# Shaping a minibinder against a cyanobacterial UPF0102 protein

A proline sits in a loop between two strands of this target, with a glycine on one side and a tyrosine on the other. Its rigid ring was part of the surface covered by a 74-residue minibinder designed against Syn6312_3114, a UPF0102 protein from Cyanophyceae.

Target sequence, which may be one domain of the protein: MSQKIGQIGEQVLSQWLIAQAWQILAQNWHCSWGELDLIAQTPAGVVAFIEVKTRQSQSLDQGGLMAITPAKQRKIIHTAQLFLEQYPDYAALPCRFDVALVQYQSITNAQNFYLPLPTPGLEFLGQRGPYRFFLLDYLTDAFTP

Starting binder: MKGYREMKVTAFIQNEDKEFDIYDGTLYVSEDESTLILKVEGSDKPKIFERKDMKNPIWAETKDGQLYVFEPNQ

Predicted structure:
């Protein structure tokens, strides 16, 4: 199967959250209304519906990276409601909608892969093949129903 | 495959834009590591690489996190 870099970004973020004692409830959850990138439970028991936006570190369109349109927000909210209907054990728990801004860099030389690269203050999420992934920002309660 | 060792991998193959195409599949490596054959999941046509003819490294990562880099060679 071919993969897209955004799917890799979601996988790397998921593993990073597990290392932070979160529990991953679902990845790429689909229904008739839409899809949810990542559904996780915080160590405090809050269910987070996480939209993961993955972009190359030197992309010119960083403003678009942070924005989620009202239409997309409504679709995410409706899809989350359907998830809770199908998994009622989570329906009584506090829920929120988060946005994770993930950026990546590619290594263009195999020798550079084995050397630490200077990385300005960003949280390192992990490495997959020639790609290094960083958490640019994590927006808790980025939007509400 | 006879004469080849195999491993299930995510393969990263550099494209013309200096980015990587990413494939899940099975990588077959000849005993002398001169020939690589990638059978991509869901594809019926393998990708065949001779290291003497390669222009860019092929990166292969196993499910347990082992990373292999197959460099071009002369």
């Amino acid at each position: 199967m071919s993969q897209k870099i955004g799917q890799i970004g979601e996988q790397v973020l998921s593993q990073w959250l597990i290392a932070q004692a979160w529990q991953i409830l679902a990845q790429n959850w689909h229904c008739s209304w839409g899809e949810l990138d990542l559904i996780a439970q915080t160590p405090a028991g809050v269910v987070a519906f996480i939209e993961v936006k993955t972009r190359q570190s030197q992309s010119l369109d960083q403003g678009g990276l942070m924005a989620i349109t009202p239409a997309k927000q409504r679709k995410i909210i409706h899809t989350a409601q359907l998830f809770l209907e199908q998994y009622p054990d989570y329906a009584a728990l506090p829920c929120r909608f988060d946005v994770a801004l993930v950026q990546y860099q590619s290594i263009t030389n195999a020798q550079n892969f084995y050397l630490p690269l200077p990385t300005p203050g960003l949280e390192f999420l992990g490495q997959r093949g020639p790609y290094r992934f960083f958490l640019l920002d994590y927006l808790t309660d980025a939007f509400t129903p | 495959m006879k004469g080849y060792r195999e491993m299930k991998v995510t393969a990263f193959i550099q494209n013309e834009d200096k980015e990587f195409d990413i494939y899940d599949g099975t990588l077959y490596v000849s005993e002398d590591e001169s020939t690589l054959i990638l059978k991509v999941e869901g594809s019926d046509k393998p990708k065949i690489f001779e290291r003497k003819d390669m222009k860019n490294p092929i990166w292969a990562e196993t499910k347990d996190g082992q990373l292999y880099v197959f460099e071009p060679n002369q």

Every structure and outcome here is a prediction, with no affinity measurements behind it.

In the starting model, the binder's F12 and F20 lay against that proline, P130, and its neighbor Y131. The binder's I22, D24 and E41 formed backbone hydrogen bonds with the target's N-terminus, W59 and L67 met the target's helical F113, and E61 made a salt bridge with the target's R128. Each candidate was an edit to the working design, the best one found up to that point.

## 1. E71D

When E71D went into the binder, predicted affinity for the target held. E71, on the binder's sixth strand, had only grazed the target's A110, and the shorter aspartate made no lasting contact. Elsewhere, the binder's E41 stopped resting against the target's M1. In this pose, the glutamate seemed to have little to lose. The edit was not kept.

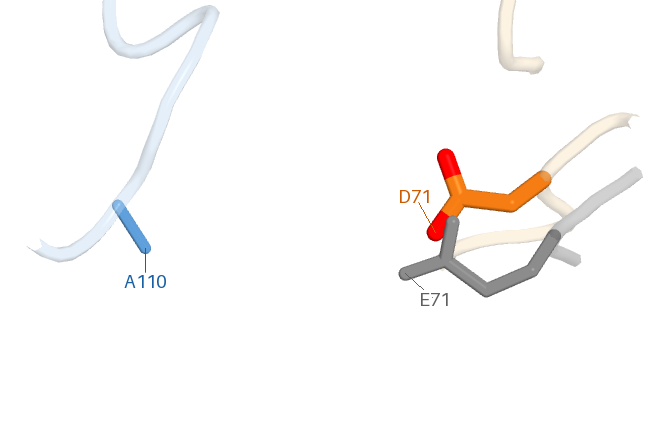
E71D near the target's A110, with the old side chain in gray, the new one in orange and target residues in blue. Here and below, any dashes link polar atoms that lie close in one sampled model; only those that persist from model to model count as bonds in the text.

## 2. E41Q

For E41Q, predicted binding was steady. Glutamine is about the size of glutamate but uncharged, and from this binder loop it kept both the backbone hydrogen bond and the packing with the target's M1. The charge therefore looked dispensable. The working design retained E41.

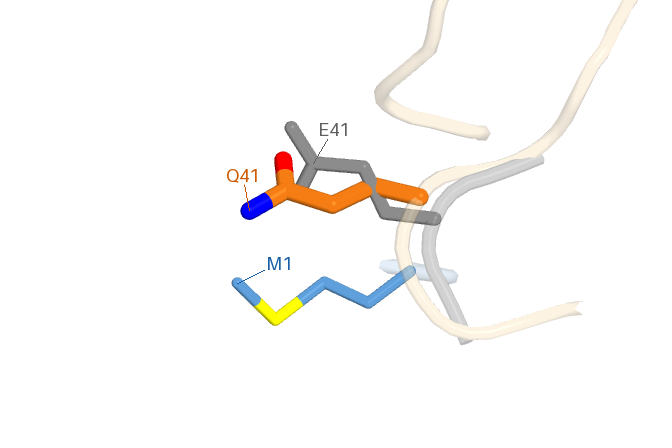
E41Q beside the target's M1.

## 3. E41H

With E41H, modelled binding persisted essentially unchanged. Histidine gave up the packing against the target's M1 but preserved the backbone hydrogen bond. Together with the glutamine result, this suggested that the position contributed mainly through its main chain, which all three residues share. The edit was set aside.

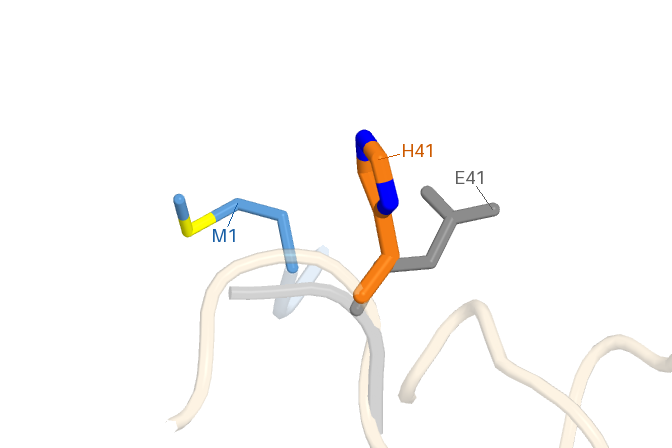
E41H beside the target's M1.

## 4. F12Q

What F12Q did to predicted binding was reduce it. F12, on the binder's first strand, had spread its ring over the target's R128, G129, P130 and Y131. With glutamine, the binder settled into a different pose, where Q12 hydrogen-bonded to the target's S106 and T108 and leaned on T108 and P130. Those polar contacts apparently did not repay the loss of a broad nonpolar face. F12 stayed.

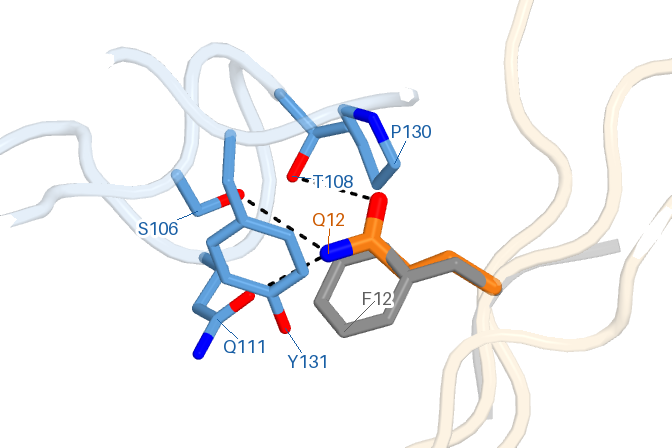
F12Q with the target's S106, T108, P130 and Y131, the old binder overlaid on the new pose.

## 5. F12L

Putting F12L into the binder made predicted affinity fall sharply. No reliable pose emerged, so there were no new contacts to inspect. Leucine is hydrophobic, but it is smaller than phenylalanine and branched rather than flat. The target's stretch from R128 to Y131 probably called for a ring, which can lie against proline and the exposed backbone of glycine. The edit was dropped.

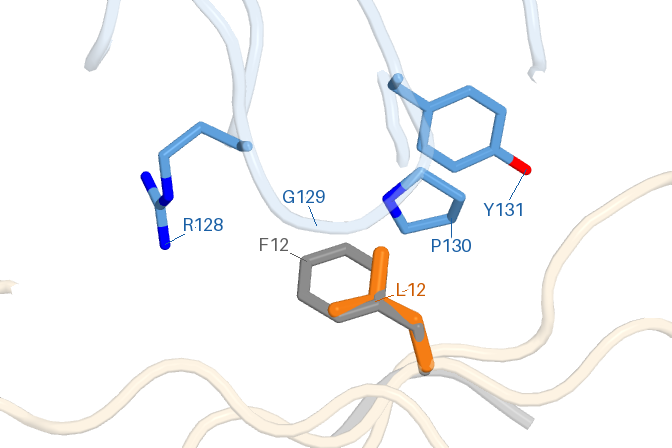
F12L overlaid on the earlier pose, with the target's R128, G129, P130 and Y131.

## 6. F20I

For F20I, computed binding was much lower. F20, on the binder's second strand, had pressed against the target's P130 and Y131 while its backbone hydrogen-bonded to Y131. The isoleucine variant could not be placed on the target with confidence. Isoleucine suits strands and offers the same backbone groups, so the missing aromatic surface was the likelier cause. F20 remained.

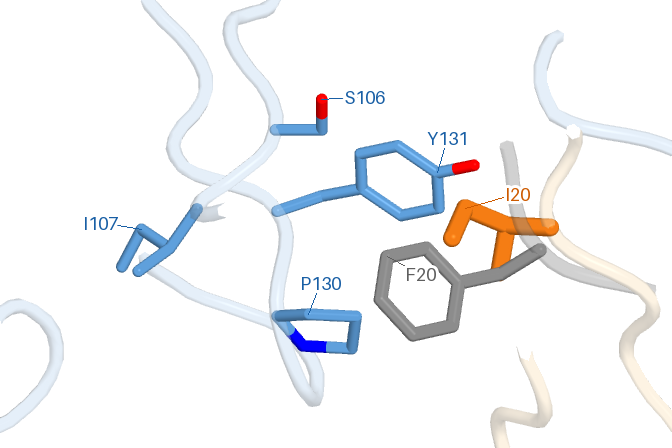
F20I overlaid on the earlier pose, with the target's S106, I107, P130 and Y131.

## 7. E19D

Relative to the working design, predicted binding was about the same with E19D. E19, also on the binder's second strand, had only brushed the target's Q56 and Y131. Aspartate formed a hydrogen bond with Y131, while the binder's E41 lost its packing on the target's M1. A new hydrogen bond need not be a net gain, since polar groups must give up water to make one. The edit was not adopted.

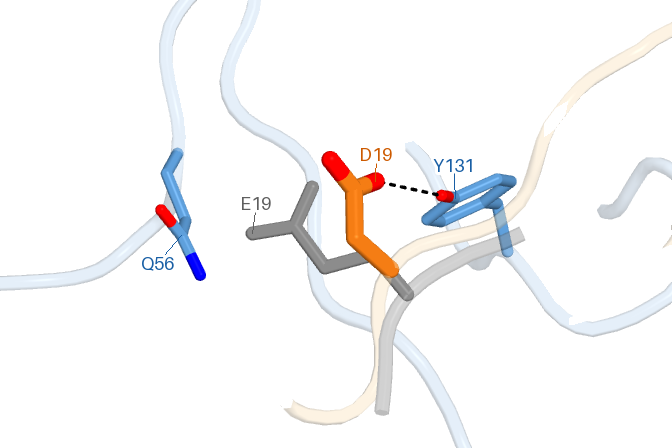
E19D near the target's Q56 and Y131.

## 8. E19Y

The E19Y variant greatly reduced predicted binding and yielded no dependable pose. Glutamate had made only glancing contact with the target's Q56 and Y131, so lost contacts hardly explained the drop. Since aspartate was tolerated, the bulky ring may have crowded this polar spot, or the negative charge may have mattered. The working design kept E19.

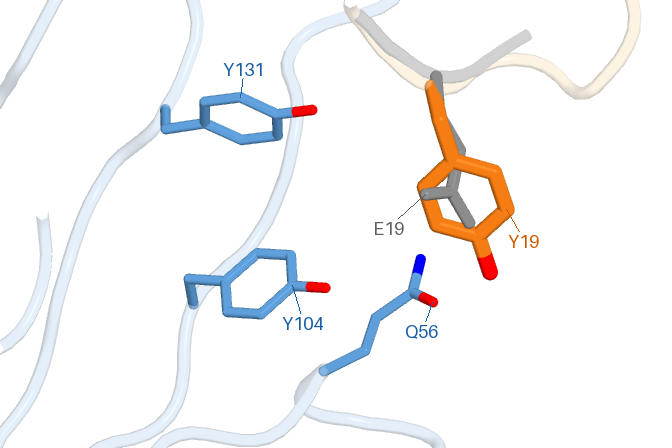
E19Y overlaid on the earlier pose, with the target's Q56, Y104 and Y131.

## 9. I58N

When I58N was introduced, predicted affinity rose. Isoleucine, in the loop before the binder's fifth strand, had made no persistent contact. Asparagine nestled against the target's F113 and hydrogen-bonded to Y114, something a hydrocarbon side chain cannot do.

The pose shifted as well. The binder's N56 gained a hydrogen bond to the backbone of the target's A110 and came to rest on Y114, and the binder's E19 gained a hydrogen bond to the target's Q56. In exchange, the binder's D24 and V40 lost contacts with the target's M1, and its W59 left G129. The benefit plausibly came from seating the whole loop against the target's helix. This candidate became the working design.

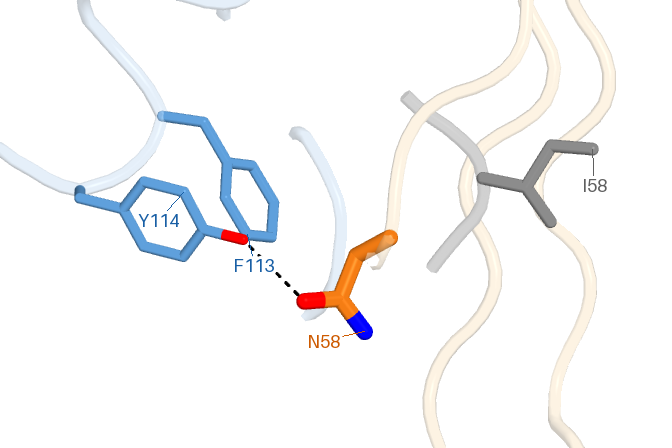
I58N with the target's F113 and Y114, the old binder overlaid on the new pose.

## 10. Y23W

For Y23W, modelled binding stayed level. Tyrosine, on the binder's second strand, had touched the target's S2, and the larger tryptophan reached M1 too. Meanwhile, the binder's L67 lost contact with the target's T108. Chain ends are often mobile, so covering more of this one may have been worth little. The edit was passed over.

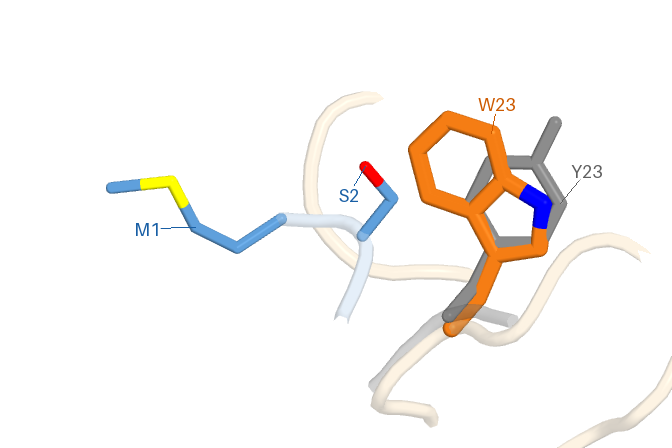
Y23W beside the target's M1 and S2.

## 11. L67N

With L67N, predicted binding improved. In the working design's pose, L67 on the binder's sixth strand had rested against the target's T108, whereas asparagine had no stable partner on the target. The contacts did not explain the gain, though leucine may have been a poor match for that small polar residue. The working design now carried I58N+L67N.

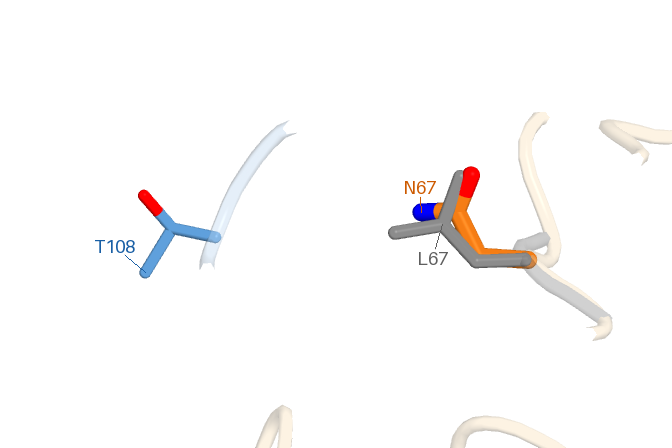
L67N near the target's T108.

## 12. F12N

What F12N did to computed binding was weaken it severely. The phenylalanine had still been covering the target's R128 through Y131, and with asparagine no trustworthy pose was found. Small and polar, asparagine offered little to lay across P130. Glutamine, leucine and asparagine had now all fallen short, pointing to a need for the ring's size and flatness. The edit was discarded.

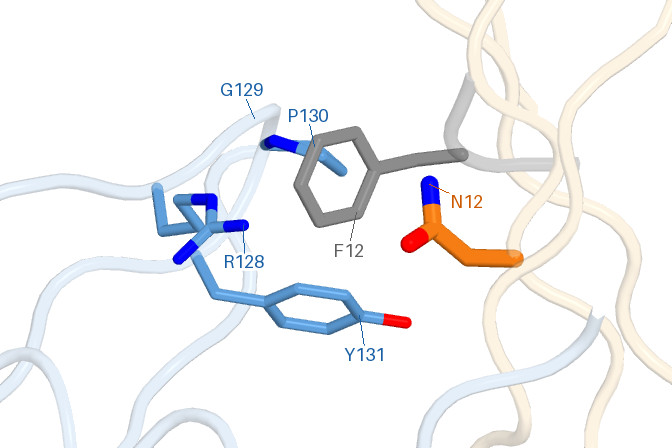
F12N with the target's R128, G129, P130 and Y131.

## 13. N58Q

When N58Q went in, predicted affinity fell. Glutamine still lay against the target's F113 but lost the hydrogen bond to Y114, and the binder's K55 came away from the target's A110. Both side chains end in an amide, so glutamine's extra carbon probably put that group out of position. Neither isoleucine nor glutamine had made this bond. N58 was retained.

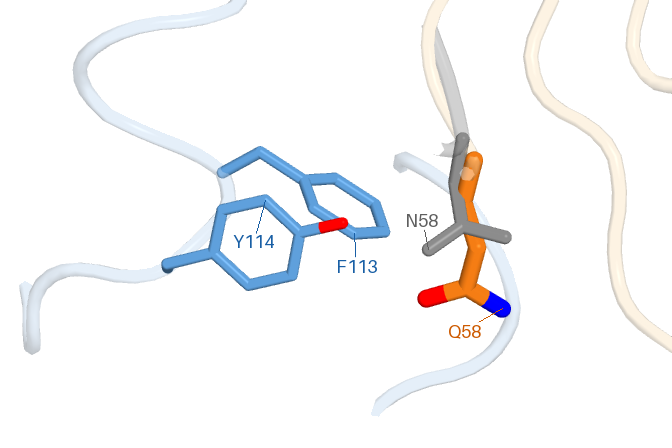
N58Q beside the target's F113 and Y114.

## 14. I22Q

For I22Q, predicted binding was lower. I22, on the binder's second strand, had fitted against the target's Q3 and the helical I5 and I8. Glutamine kept the backbone hydrogen bond to Q3 and still touched Q3 and I8, but lost I5. The binder's D24 also lost its hydrogen bond to Q3. A polar amide was likely a poor partner for a patch of isoleucines, and I22 stayed.

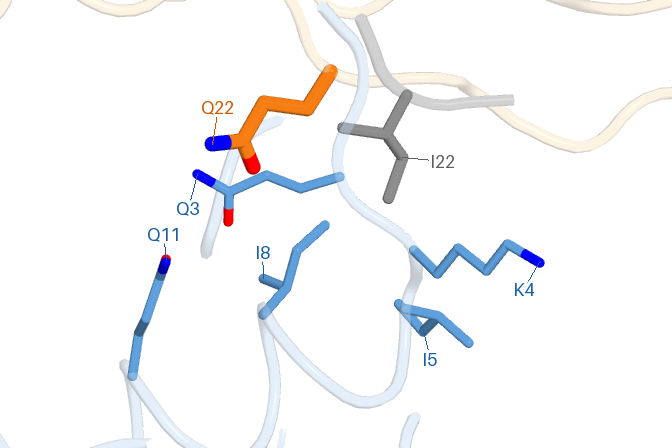
I22Q with the target's Q3, I5 and I8.

## 15. W59L

Modelled binding deteriorated steeply with W59L. The tryptophan, on the binder's fifth strand, had spanned the target's I107, N109, A110, F113 and P130, while leucine only skimmed F113. The binder's K55 and N56 also lost their hold on the target's A110. New packing by the binder's D24 on Q3 and E71 on G129 did not compensate. The large indole appeared both to fill the space between the target's helix and proline loop and to steady the binder's neighboring loop. The edit was rejected.

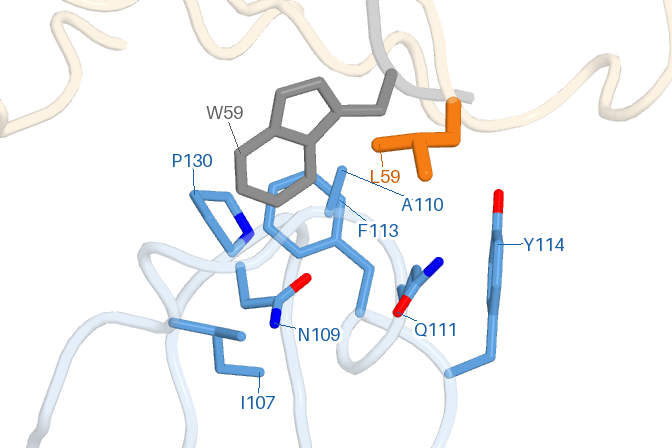
W59L with the target's I107, N109, A110, F113 and P130.

## 16. S34N

The S34N variant improved predicted binding. Neither serine nor asparagine made sustained contact with the target from this binder loop, so the interface offered no explanation. Asparagine often suits turns and may have helped the binder's own fold, but that is conjecture. The edit joined the working design.

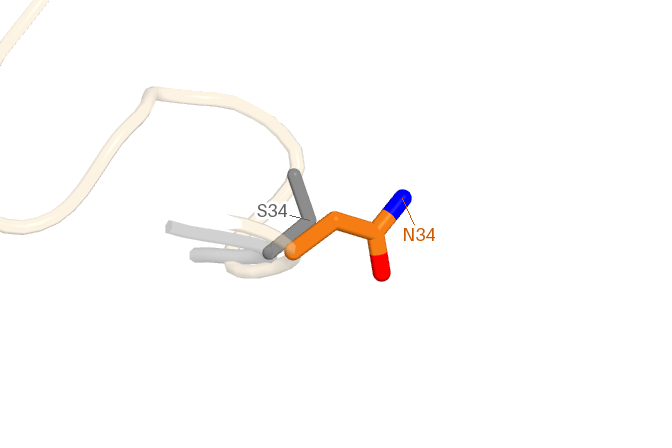
S34N in the binder, with no target residue near enough to draw.

## The final design

The best design overall was S34N+I58N+L67N, predicted to bind far better than the start, with a confidently modelled interface.

Final binder: MKGYREMKVTAFIQNEDKEFDIYDGTLYVSEDENTLILKVEGSDKPKIFERKDMKNPNWAETKDGQNYVFEPNQ

Some unedited binder residues had changed jobs along the way. E71, once marginal, now made the salt bridge to the target's R128 that E61 had made at the start. V69 lay against the target's F113, G129 and P130, and E19 hydrogen-bonded to the target's Q56, S106 and Y131.

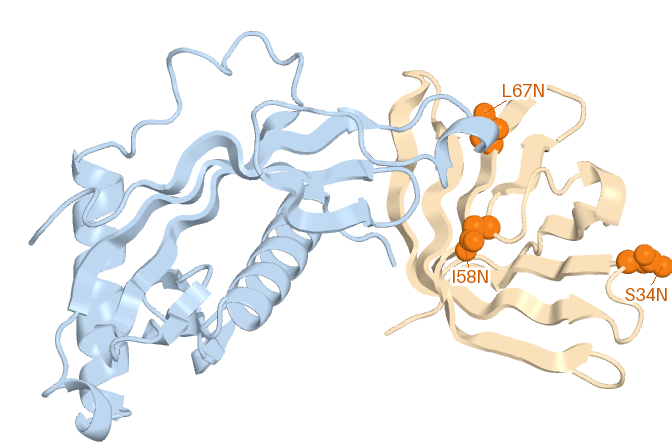
The final complex, with the target in pale blue, the binder in pale orange and the side chains that differ from the start as orange spheres.

## What this target wants

The predictions favor large aromatic side chains around the target's P130: phenylalanine at binder positions 12 and 20, and tryptophan at 59, reaching across to the target's F113. Every smaller replacement tried at these positions lowered predicted binding, even the hydrophobic ones.

Around that core, they favor a hydrophobic residue at binder position 22 against the target's I5 and I8, and asparagine at 58, the right length to hydrogen-bond with the target's Y114. Binder position 19 suits an acidic side chain facing the target's Q56 and Y131. Asparagine is also preferred at binder positions 34 and 67, for reasons the contacts leave open.

Near the target's first residues, binder position 41 seems to need mainly its backbone, and extra bulk at 23 brings no predicted gain. The changes to avoid are shrinking the core aromatics, making 22 polar, lengthening the amide at 58 and putting a tyrosine at 19.